# Substitutions in a nanobody directed at RsmD

The target was the bacterial 16S rRNA (guanine(966)-N(2))-methyltransferase RsmD, with this sequence: MRIISGKYKGRKLTFTTNKQFRPTQDRIKESMFNIINSYCDGALVLDAFAGSGSLGLEALSRGAKHVVFIDKCVDYIKENISWIEEKEAVSFLKTSAISYLKKTDLKFDLIFLDPPWEQPDLFDLTLKAIFDFDILNSNGVIVCEHKKKMIEFDTYNCIKQVTYGQKMISLIKGNQ

The starting binder was a 112-residue nanobody: EVQLVESGGGLVQAGGSLRLSCVASGITSRRTLNAWYRQPPGNERDWVATIVGEFASYADSVKGRFTVSRDNAKNTLYLQMNSLEPEDTATYYCWDVIRRIWGQGTLVTVSS

In silico complex, binder last:
């Protein structure tokens, strides 16, 4: 797993090899960022289920202003940010996404929502919390990585969906 | 223009306590002061603590001794420093995440 483009292109990321950790494959990440690249420059980014930090670090490499990494285990993120030139451009917090969303006073331009597969309820709960607590900036986007048969997004403004085998990437904006 | 002003530094004996403050001019609706850094003499600036919302994280070297907090009504970021050690001697800076600016710094000297 590596940074694909931008300031840190080619940096390899340390990650767990156990099956419960399923980072976005490089090919899916490349396609995702081709779609969302214009949201990265100058963005305040939330990586709500950070894992290794692959998605948040890619956004940082492509010009994001600041990335907040949230995970219950931050060991890999600590290692993977140790080489960042602007250390003030990243924050990491060992907490749950929902707990963070309830208490944060920041709003985000780009939110990655990639909860663990073994906890399917987390996707819906976190997505609802983002809107309930007004976490998304007016022109911001939520980038959801989820299983293909996942939910109908009738109550959300889903502006784009792309399928990769059994996975989908969905882009959700706020209602205007 | 926005300026950040740190205060509360000074000379303190090892084991003592200090409370640093950082006040930002021009901040109105967003609480964007979020971090403390320090620069020991002759060294690079190091991360000390970050607060995002109500959640705080700390460098391992200060964990358990330092507490970051924020008073949103006063646009003020605080760093409570307890059990100070000579290794904590540094110029302390606050950081505004949205404006990406540093304060001027406040010197903390911890004598043995």
């Amino acid at each position: 797993m590596r940074i694909i483009s931008g300031k840190y292109k080619g940096r390899k990321l340390t990650f767990t090899t156990n099956k419960q950790f399923r980072p976005t494959q490089d090919r899916i990440k490349e396609s995702m960022f081709n779609i969302i690249n214009s949201y990265c420059d100058g963005a305040l980014v939330l990586d709500a289920f950070a894992g290794s930090g692959s998605l948040g670090l890619e956004a940082l490499s492509r010009g994001a202003k600041h990335v907040v990494f949230i995970d219950k285990c931050v060991d890999y993120i600590k290692e993977n940010i140790s080489w960042i030139e602007e250390k003030e451009a990243v924050s990491f917090l060992k907490t749950s996404a929902i707990s963070y969303l309830k208490k944060t006073d920041l709003k985000f331009d780009l939110i990655f929502l990639d909860p663990p597969w073994e906890q399917p309820d987390l996707f819906d709960l976190t997505l609802k919390a983002i809107f309930d607590f007004d976490i998304l900036n007016s022109n911001g986007v939520i980038v959801c990585e989820h299983k293909k048969k996942m939910i109908e997004f009738d109550t959300y403004n889903c502006i784009k969906q792309v399928t990769y085998g059994q996975k989908m990437i969905s882009l959700i904006k706020g209602n205007q | 223009e926005v300026q950040l002003v740190e205060s509360g530094g000074g000379l303190v004996q090892a084991g003592g306590s200090l409370r640093l403050s950082c006040v930002a001019s021009g901040i109105t609706s967003r609480r964007t002061l979020n971090a403390w850094y320090r620069q020991p003499p002759g060294n690079e600036r190091d991360w000390v603590a970050t607060i995002v919302g109500e959640f705080a994280s700390y460098a391992d070297s200060v964990k358990g001794r330092f507490t970051v907090s924020r008073d949103n009504a006063k646009n003020t970021l605080y760093l409570q420093m307890n059990s100070l050690e000579p290794e904590d001697t540094a110029t302390y800076y606050c950081w505004d995440v949205i404006r990406r600016i540093w304060g001027q710094g406040t010197l903390v000297t911890v004598s043995s």

Residues are numbered sequentially along each chain, not by an antibody scheme. All structures and binding effects were computed rather than measured, and they may be mistaken.

The site on the target comprised strands bearing His66 and Ser91 to Leu93, a helix bearing Tyr100 and Lys103, and neighbouring loops. In the starting model, the binder's CDR2 lay against target Leu93 and the helix, CDR1 reached target Asp105, and CDR3 met target Lys65 and His66. Binder framework residues covered target Glu88 and Phe92. Each variant was compared with the parent sequence, meaning the best design up to that point.

## Glu54→Leu, Phe55→Pro, Ile98→Arg and Arg100→Glu

Relative to the parent sequence, Glu54→Leu, Phe55→Pro, Ile98→Arg and Arg100→Glu together made predicted binding deteriorate. The variant could not be placed reliably on the target and was set aside.

In the parent, binder Glu54 had formed a salt bridge with target Lys103, and binder Phe55 had rested on target Leu93 and the helix. In CDR3, Ile98 had only grazed the target, while Arg100 had paired with target Glu86. The substitutions removed the charges needed for these pairings along with a broad aromatic surface, but their separate effects could not be distinguished.

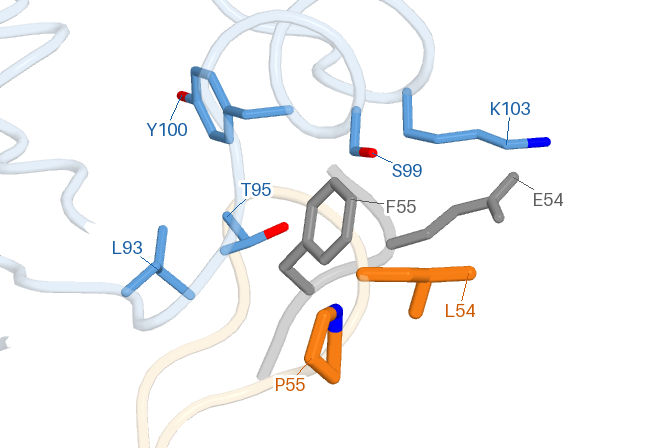
Phe55→Pro and Glu54→Leu, laid onto the parent's pose near target Leu93, Tyr100 and Lys103, with old side chains gray, new ones orange and target residues blue. Each close-up shows one of several predicted models, with close polar atoms joined by dashes; only those that persist from model to model count as bonds in the text.

## Val52→Glu

The Val52→Glu variant was predicted to be strongly affinity-enhancing, and it became the parent sequence. In CDR2, valine had made nonpolar contact with target Leu93, Tyr100 and Leu106. Glutamate gave up Leu93, still lay against Tyr100 and Leu106, and hydrogen-bonded to target Tyr100 and Thr104. Binder Ile98 also gained contact with target Leu44.

The likely explanation is that this apparently hydrophobic patch offered hydroxyl groups that valine could not use. Glutamate's methylene groups could pack while its carboxylate accepted hydrogen bonds.

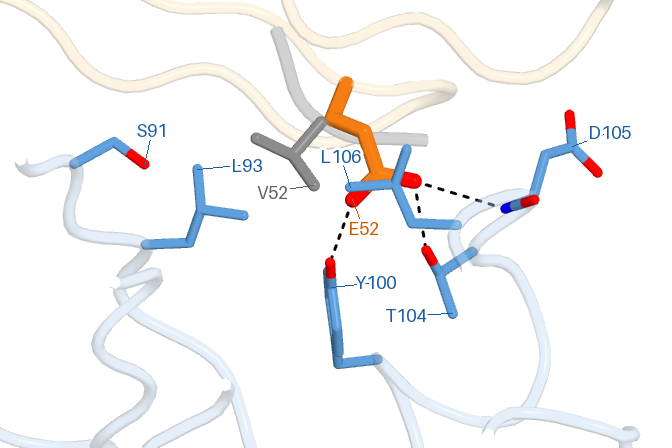
Val52→Glu among target Leu93, Tyr100, Thr104 and Leu106.

## Leu33→Tyr, Glu52→Lys, Phe55→Ser and Ile98→Val

Combining Leu33→Tyr, Glu52→Lys, Phe55→Ser and Ile98→Val pushed predicted binding sharply downward. No dependable pose emerged, and the parent was kept.

Binder Leu33, in CDR1, and Ile98 had both rested on target Leu106. Lysine at binder position 52 could not accept hydrogen bonds as glutamate had, and serine at 55 lacked the ring that had covered target Leu93 and Tyr100. Either loss could have contributed.

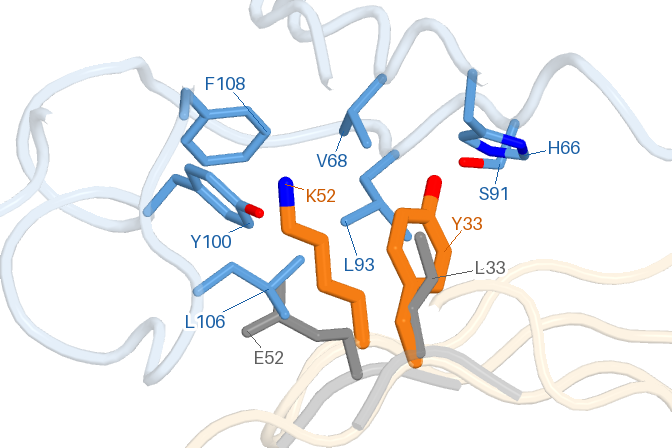
Glu52→Lys and Leu33→Tyr, laid onto the parent's pose near target Val68, Tyr100 and Leu106.

## Gly53→Asn

According to the prediction, Gly53→Asn made the binder better at holding the target, and the substitution was carried forward. This CDR2 glycine had made no lasting contact, whereas asparagine hydrogen-bonded to the backbone of target Lys103. Binder Ser57 also settled against target Phe92. The short amide side chain probably helped by reaching a backbone group near the end of the helix, leaving the neighbouring contacts intact.

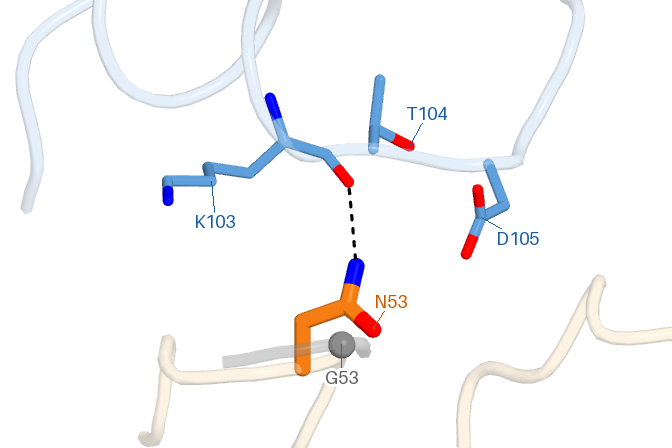
Gly53→Asn beside target Lys103, Thr104 and Asp105.

## Val97→Ile

With Val97→Ile, predicted binding deteriorated relative to the parent sequence, which was retained. Both side chains at this CDR3 position lay against target His66. The additional carbon found no new partner, and the contacts did not explain the decline.

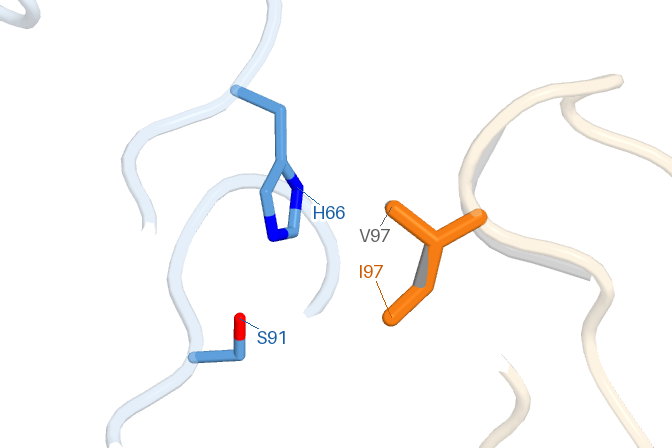
Val97→Ile near target His66 and Ser91.

## Leu33→Tyr, Phe55→Leu, Ser57→Tyr and Ile98→Leu

The variant carrying Leu33→Tyr, Phe55→Leu, Ser57→Tyr and Ile98→Leu was predicted to be affinity-lowering and was not kept. Binder Tyr33 reached beyond target Leu106 to His66 and Val68, and hydrogen-bonded to target Ser91. Binder Asn53 gained contact with target Asp105.

However, binder Leu55 kept only target Leu93 and Tyr100, losing Thr95 and Lys103. Binder Tyr57 lay on target Leu93 but lacked serine's hydrogen bond to the target Phe92 backbone. Binder Leu98 merely brushed the surface, and binder Arg31 left target Asp105 and Lys107. These losses apparently outweighed the gains, though no one substitution could be blamed.

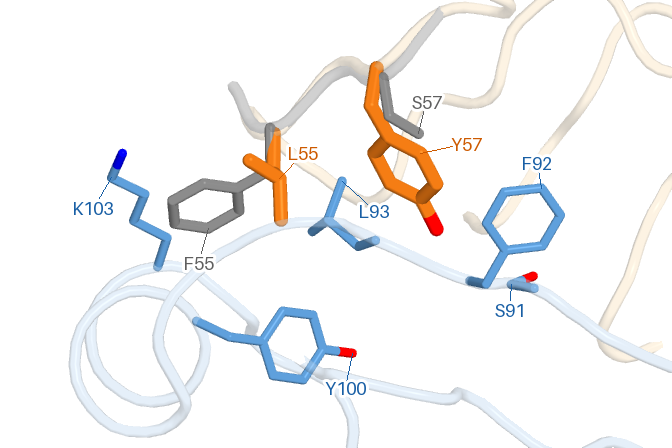
Phe55→Leu and Ser57→Tyr near target Phe92, Leu93 and Tyr100, with the parent laid onto the variant's pose.

## Arg100→Ile

Arg100→Ile drove predicted binding steeply downward, so arginine stayed. This CDR3 residue had both lain against target Lys65 and hydrogen-bonded to its backbone. Isoleucine preserved only the packing. The binder shifted on the target, and its Arg31 lost contact with target Asp105 and Lys107. Arginine's long, hydrogen-donating side chain therefore seemed to help fix the orientation of the whole nanobody.

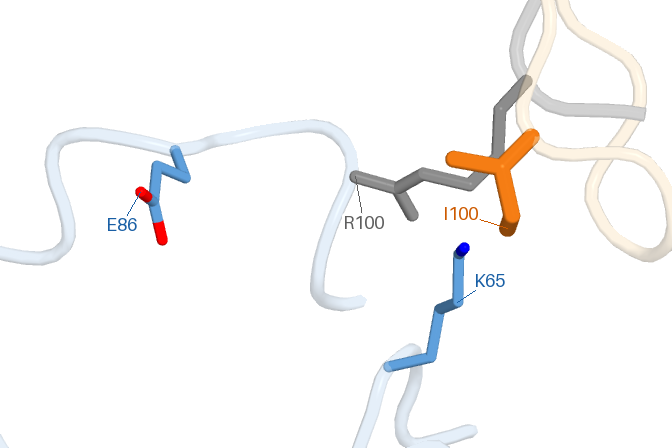
Arg100→Ile near target Lys65 and Glu86.

## Thr50→Lys

According to the prediction, Thr50→Lys left the binder much worse at holding the target, and the parent stood. Threonine, at the start of CDR2, had only skimmed target Ser91 and Leu93, yet the lysine variant had no reliable pose. A long, charged side chain may have been hard to accommodate against the strand. Light contact evidently did not guarantee freedom to substitute.

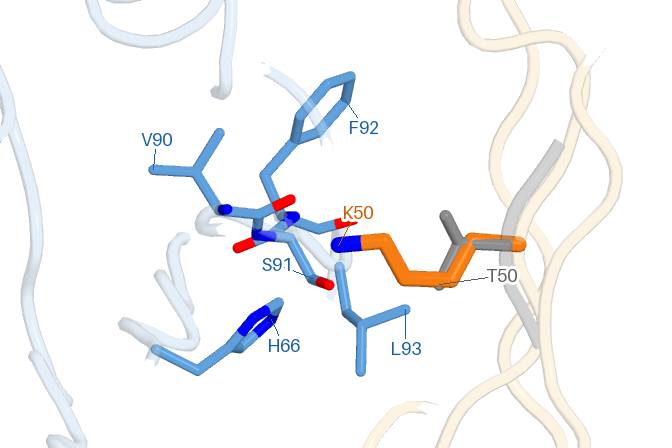
Thr50→Lys, laid onto the parent's pose near target Ser91, Phe92 and Leu93.

## Ala56→Asp

For Ala56→Asp, modelled binding deteriorated greatly, and the variant was set aside. The CDR2 alanine had just reached target Leu93, while aspartate made no persistent contact. Binder Arg31 also moved off target Lys107. These small changes hardly explained so large an effect, although an unpaired carboxylate near a nonpolar surface may have been costly.

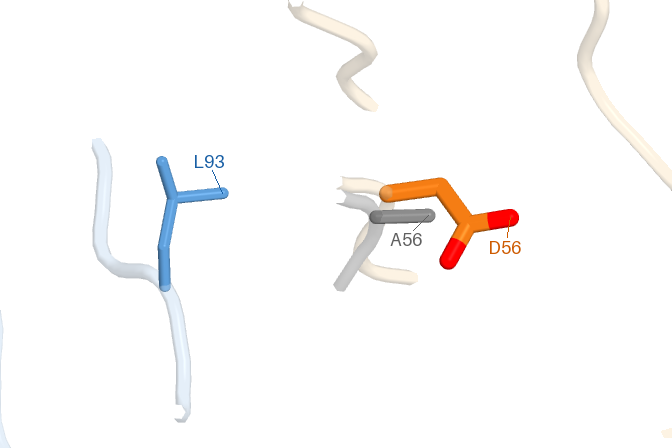
Ala56→Asp beside target Leu93.

## Arg31→Ser, Leu33→Ile, Glu52→Arg and Ser57→Thr

The variant with Arg31→Ser, Leu33→Ile, Glu52→Arg and Ser57→Thr was predicted to be strongly affinity-lowering. It had no trustworthy pose and was discarded.

Serine shortened the CDR1 side chain that had reached target Asp105 and Lys107. Isoleucine and threonine introduced branching next to the backbone where the binder had met target Leu106 and Phe92, respectively. Arginine replaced the carboxylate bonded to target Tyr100 and Thr104, a plausible cause of the decline that this combination could not isolate.

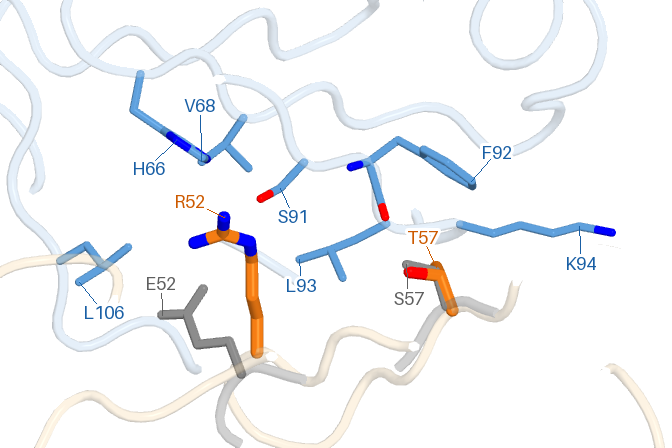
Glu52→Arg and Ser57→Thr, laid onto the parent's pose near target Phe92, Leu93 and Leu106.

## Leu33→Phe, Ala56→Thr, Val97→Ile and Ile98→Leu

Together, Leu33→Phe, Ala56→Thr, Val97→Ile and Ile98→Leu moved predicted binding upward, and all four entered the parent sequence. Binder Phe33 retained leucine's contact with target Leu106 and extended to Val68 and Ser91. Binder Thr56 still only grazed target Leu93, Ile97 remained on target His66, and Leu98 kept target Leu106 but lost Leu44. Elsewhere, binder Asn53 gained a hydrogen bond to target Asp105, while binder Ser57 packed less closely against target Phe92.

A ring suited the largely nonpolar surface facing position 33, but credit belonged to the combination. Val97→Ile had been unfavorable alone, so it may have been either offset or helped by its new neighbours.

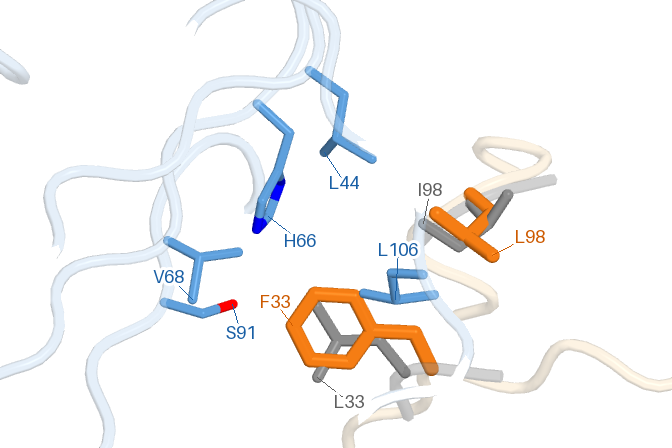
Leu33→Phe and Ile98→Leu near target Leu44, Val68, Ser91 and Leu106.

## Thr32→Ile, Phe33→Leu, Glu52→Val and Phe55→Asn

According to the prediction, Thr32→Ile, Phe33→Leu, Glu52→Val and Phe55→Asn made the binder far worse at holding the target. No convincing pose was found, and the parent was unchanged.

Binder Thr32 had made only glancing contact with target Leu106. The other substitutions removed the rings facing target Val68 and Leu93 and the carboxylate facing target Tyr100 and Thr104. The result agreed with the earlier preference for glutamate over valine, without testing it separately.

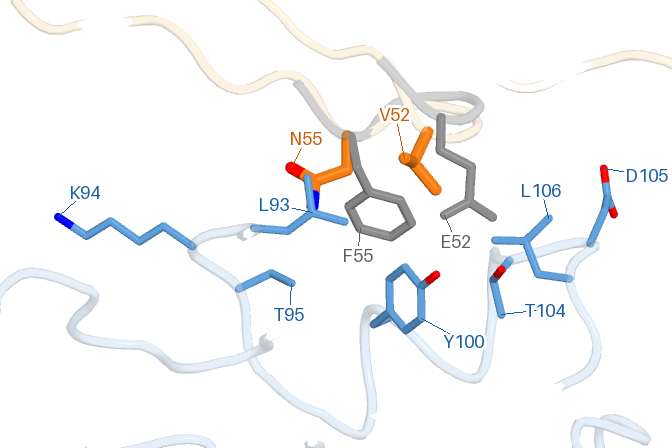
Glu52→Val and Phe55→Asn, laid onto the parent's pose near target Leu93, Tyr100 and Thr104.

## Phe55→Tyr

With Phe55→Tyr, computed binding deteriorated severely, and phenylalanine was retained. Tyrosine kept the contacts with target Leu93, Thr95, Tyr100 and Lys103 and added a hydrogen bond to the target Ser99 backbone. Binder Tyr37 also gained one to the target Glu88 backbone. The contacts thus did not account for the outcome. Possibly the hydroxyl fitted poorly or was costly to remove from water.

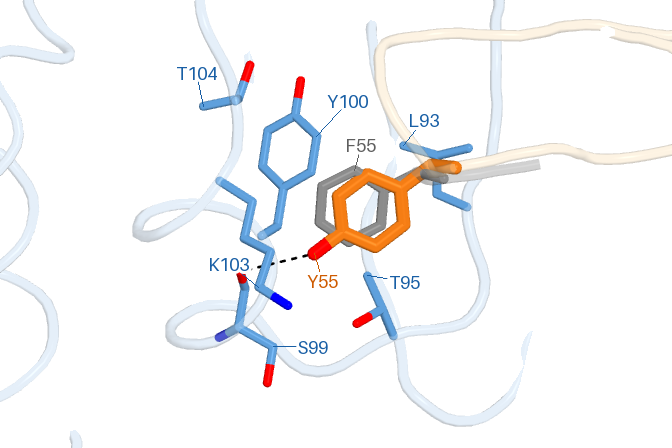
Phe55→Tyr among target Leu93, Thr95, Ser99, Tyr100 and Lys103.

## Thr50→Asp

The Thr50→Asp variant was predicted to be strongly affinity-lowering and was not adopted. Aspartate turned threonine's faint contact with target Ser91 into a hydrogen bond. However, binder Asn53 lost its bond to target Asp105, and binder Phe55 left target Thr95. Since lysine had also fared badly here, the position seemed to disfavor charge of either sign, perhaps because binding shielded it from water.

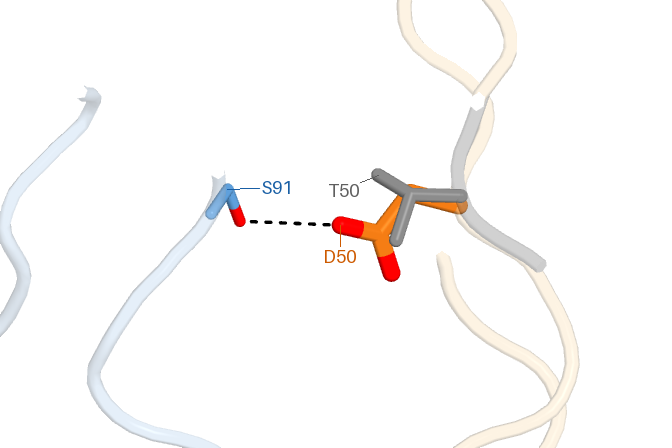
Thr50→Asp beside target Ser91.

## Leu98→Tyr

Leu98→Tyr moved predicted binding downward, so leucine remained. The larger CDR3 side chain kept target Leu106 and also reached Leu44. Meanwhile, binder Arg31 and Asn53 lost their hydrogen bonds to target Asp105, and Arg31 left target Lys107. The ring may have gained its packing at the expense of the binder's fit against that loop.

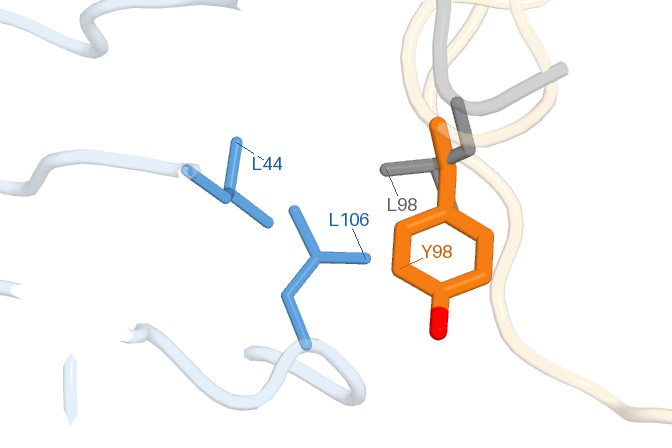
Leu98→Tyr near target Leu44 and Leu106.

## Phe55→Ser

According to the prediction, Phe55→Ser greatly weakened the binder's hold on the target, and the parent was kept. Serine lost target Leu93, Thr95 and Tyr100 and scarcely reached Lys103. Binder Glu54 lost its salt bridge to target Lys103, and binder Arg31 slipped from target Lys107. Made alone, this substitution suggested that the phenyl ring both covered nonpolar surface and supported the adjacent charge pair.

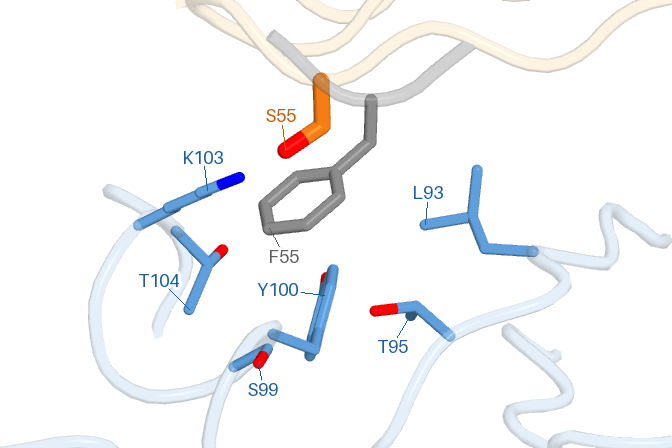
Phe55→Ser near target Leu93, Thr95, Tyr100 and Lys103.

## Arg31→Lys

With Arg31→Lys, predicted binding persisted essentially unchanged, and arginine was kept. In CDR1, arginine had hydrogen-bonded to the target Asp105 backbone and rested against both that residue and the like-charged Lys107. Lysine only packed against Asp105. The lost contacts may have been balanced by reduced charge repulsion.

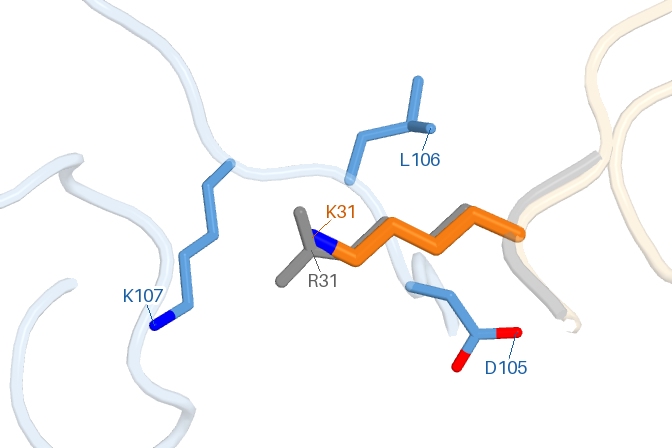
Arg31→Lys near target Asp105, Leu106 and Lys107.

## The final design and the preferences of the site

The best design carried Leu33→Phe, Val52→Glu, Gly53→Asn, Ala56→Thr, Val97→Ile and Ile98→Leu. It was predicted to bind far better than the starting nanobody, with a confidently modelled interface.

Its sequence was: EVQLVESGGGLVQAGGSLRLSCVASGITSRRTFNAWYRQPPGNERDWVATIENEFTSYADSVKGRFTVSRDNAKNTLYLQMNSLEPEDTATYYCWDILRRIWGQGTLVTVSS

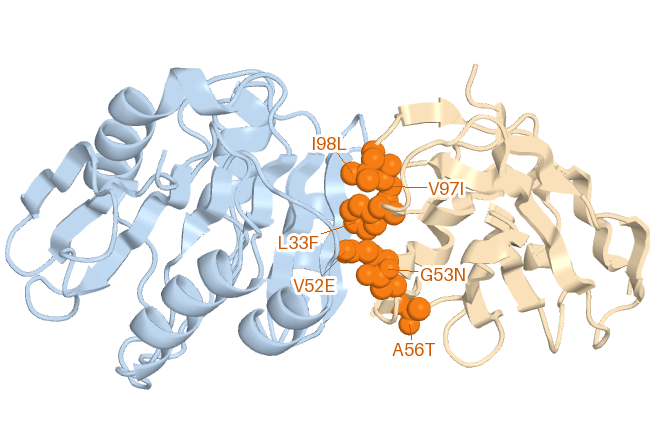
The final complex, with the target pale blue, the binder pale orange and the side chains that differ from the start shown as orange spheres.

The predictions favored an interface centred on CDR2. There, the binder did best with glutamate at 52 to hydrogen-bond to target Tyr100 and Thr104, asparagine at 53 to reach the target Lys103 backbone and Asp105, and phenylalanine at 55 to cover target Leu93 and the helix. In CDR3, arginine at 100 was favored for its bond to the target Lys65 backbone, and in the final model it also paired with target Glu86.

Nonpolar binder residues Phe33, Ile97 and Leu98 suited the surface formed by target His66, Val68 and Leu106, although they were favored only as part of a combination. Binder position 31 accepted arginine or lysine. Binder Glu54 and Asp60 paired with target Lys103 and Lys78, respectively, Ser57 bonded to the target Phe92 backbone, and Tyr37, Trp47, Trp95 and Trp102 covered target Glu88 and Phe92. None of these was tested alone.

The predictions argued against charge at binder position 50, aspartate at 56, tyrosine at 98, and loss of Glu52 or Arg100. At 55, they disfavored both shrinking the side chain to serine and adding a hydroxyl to the ring. New hydrogen bonds were not sufficient in themselves: the favored ones came from side chains that suited their surroundings and left the neighbouring contacts largely in place.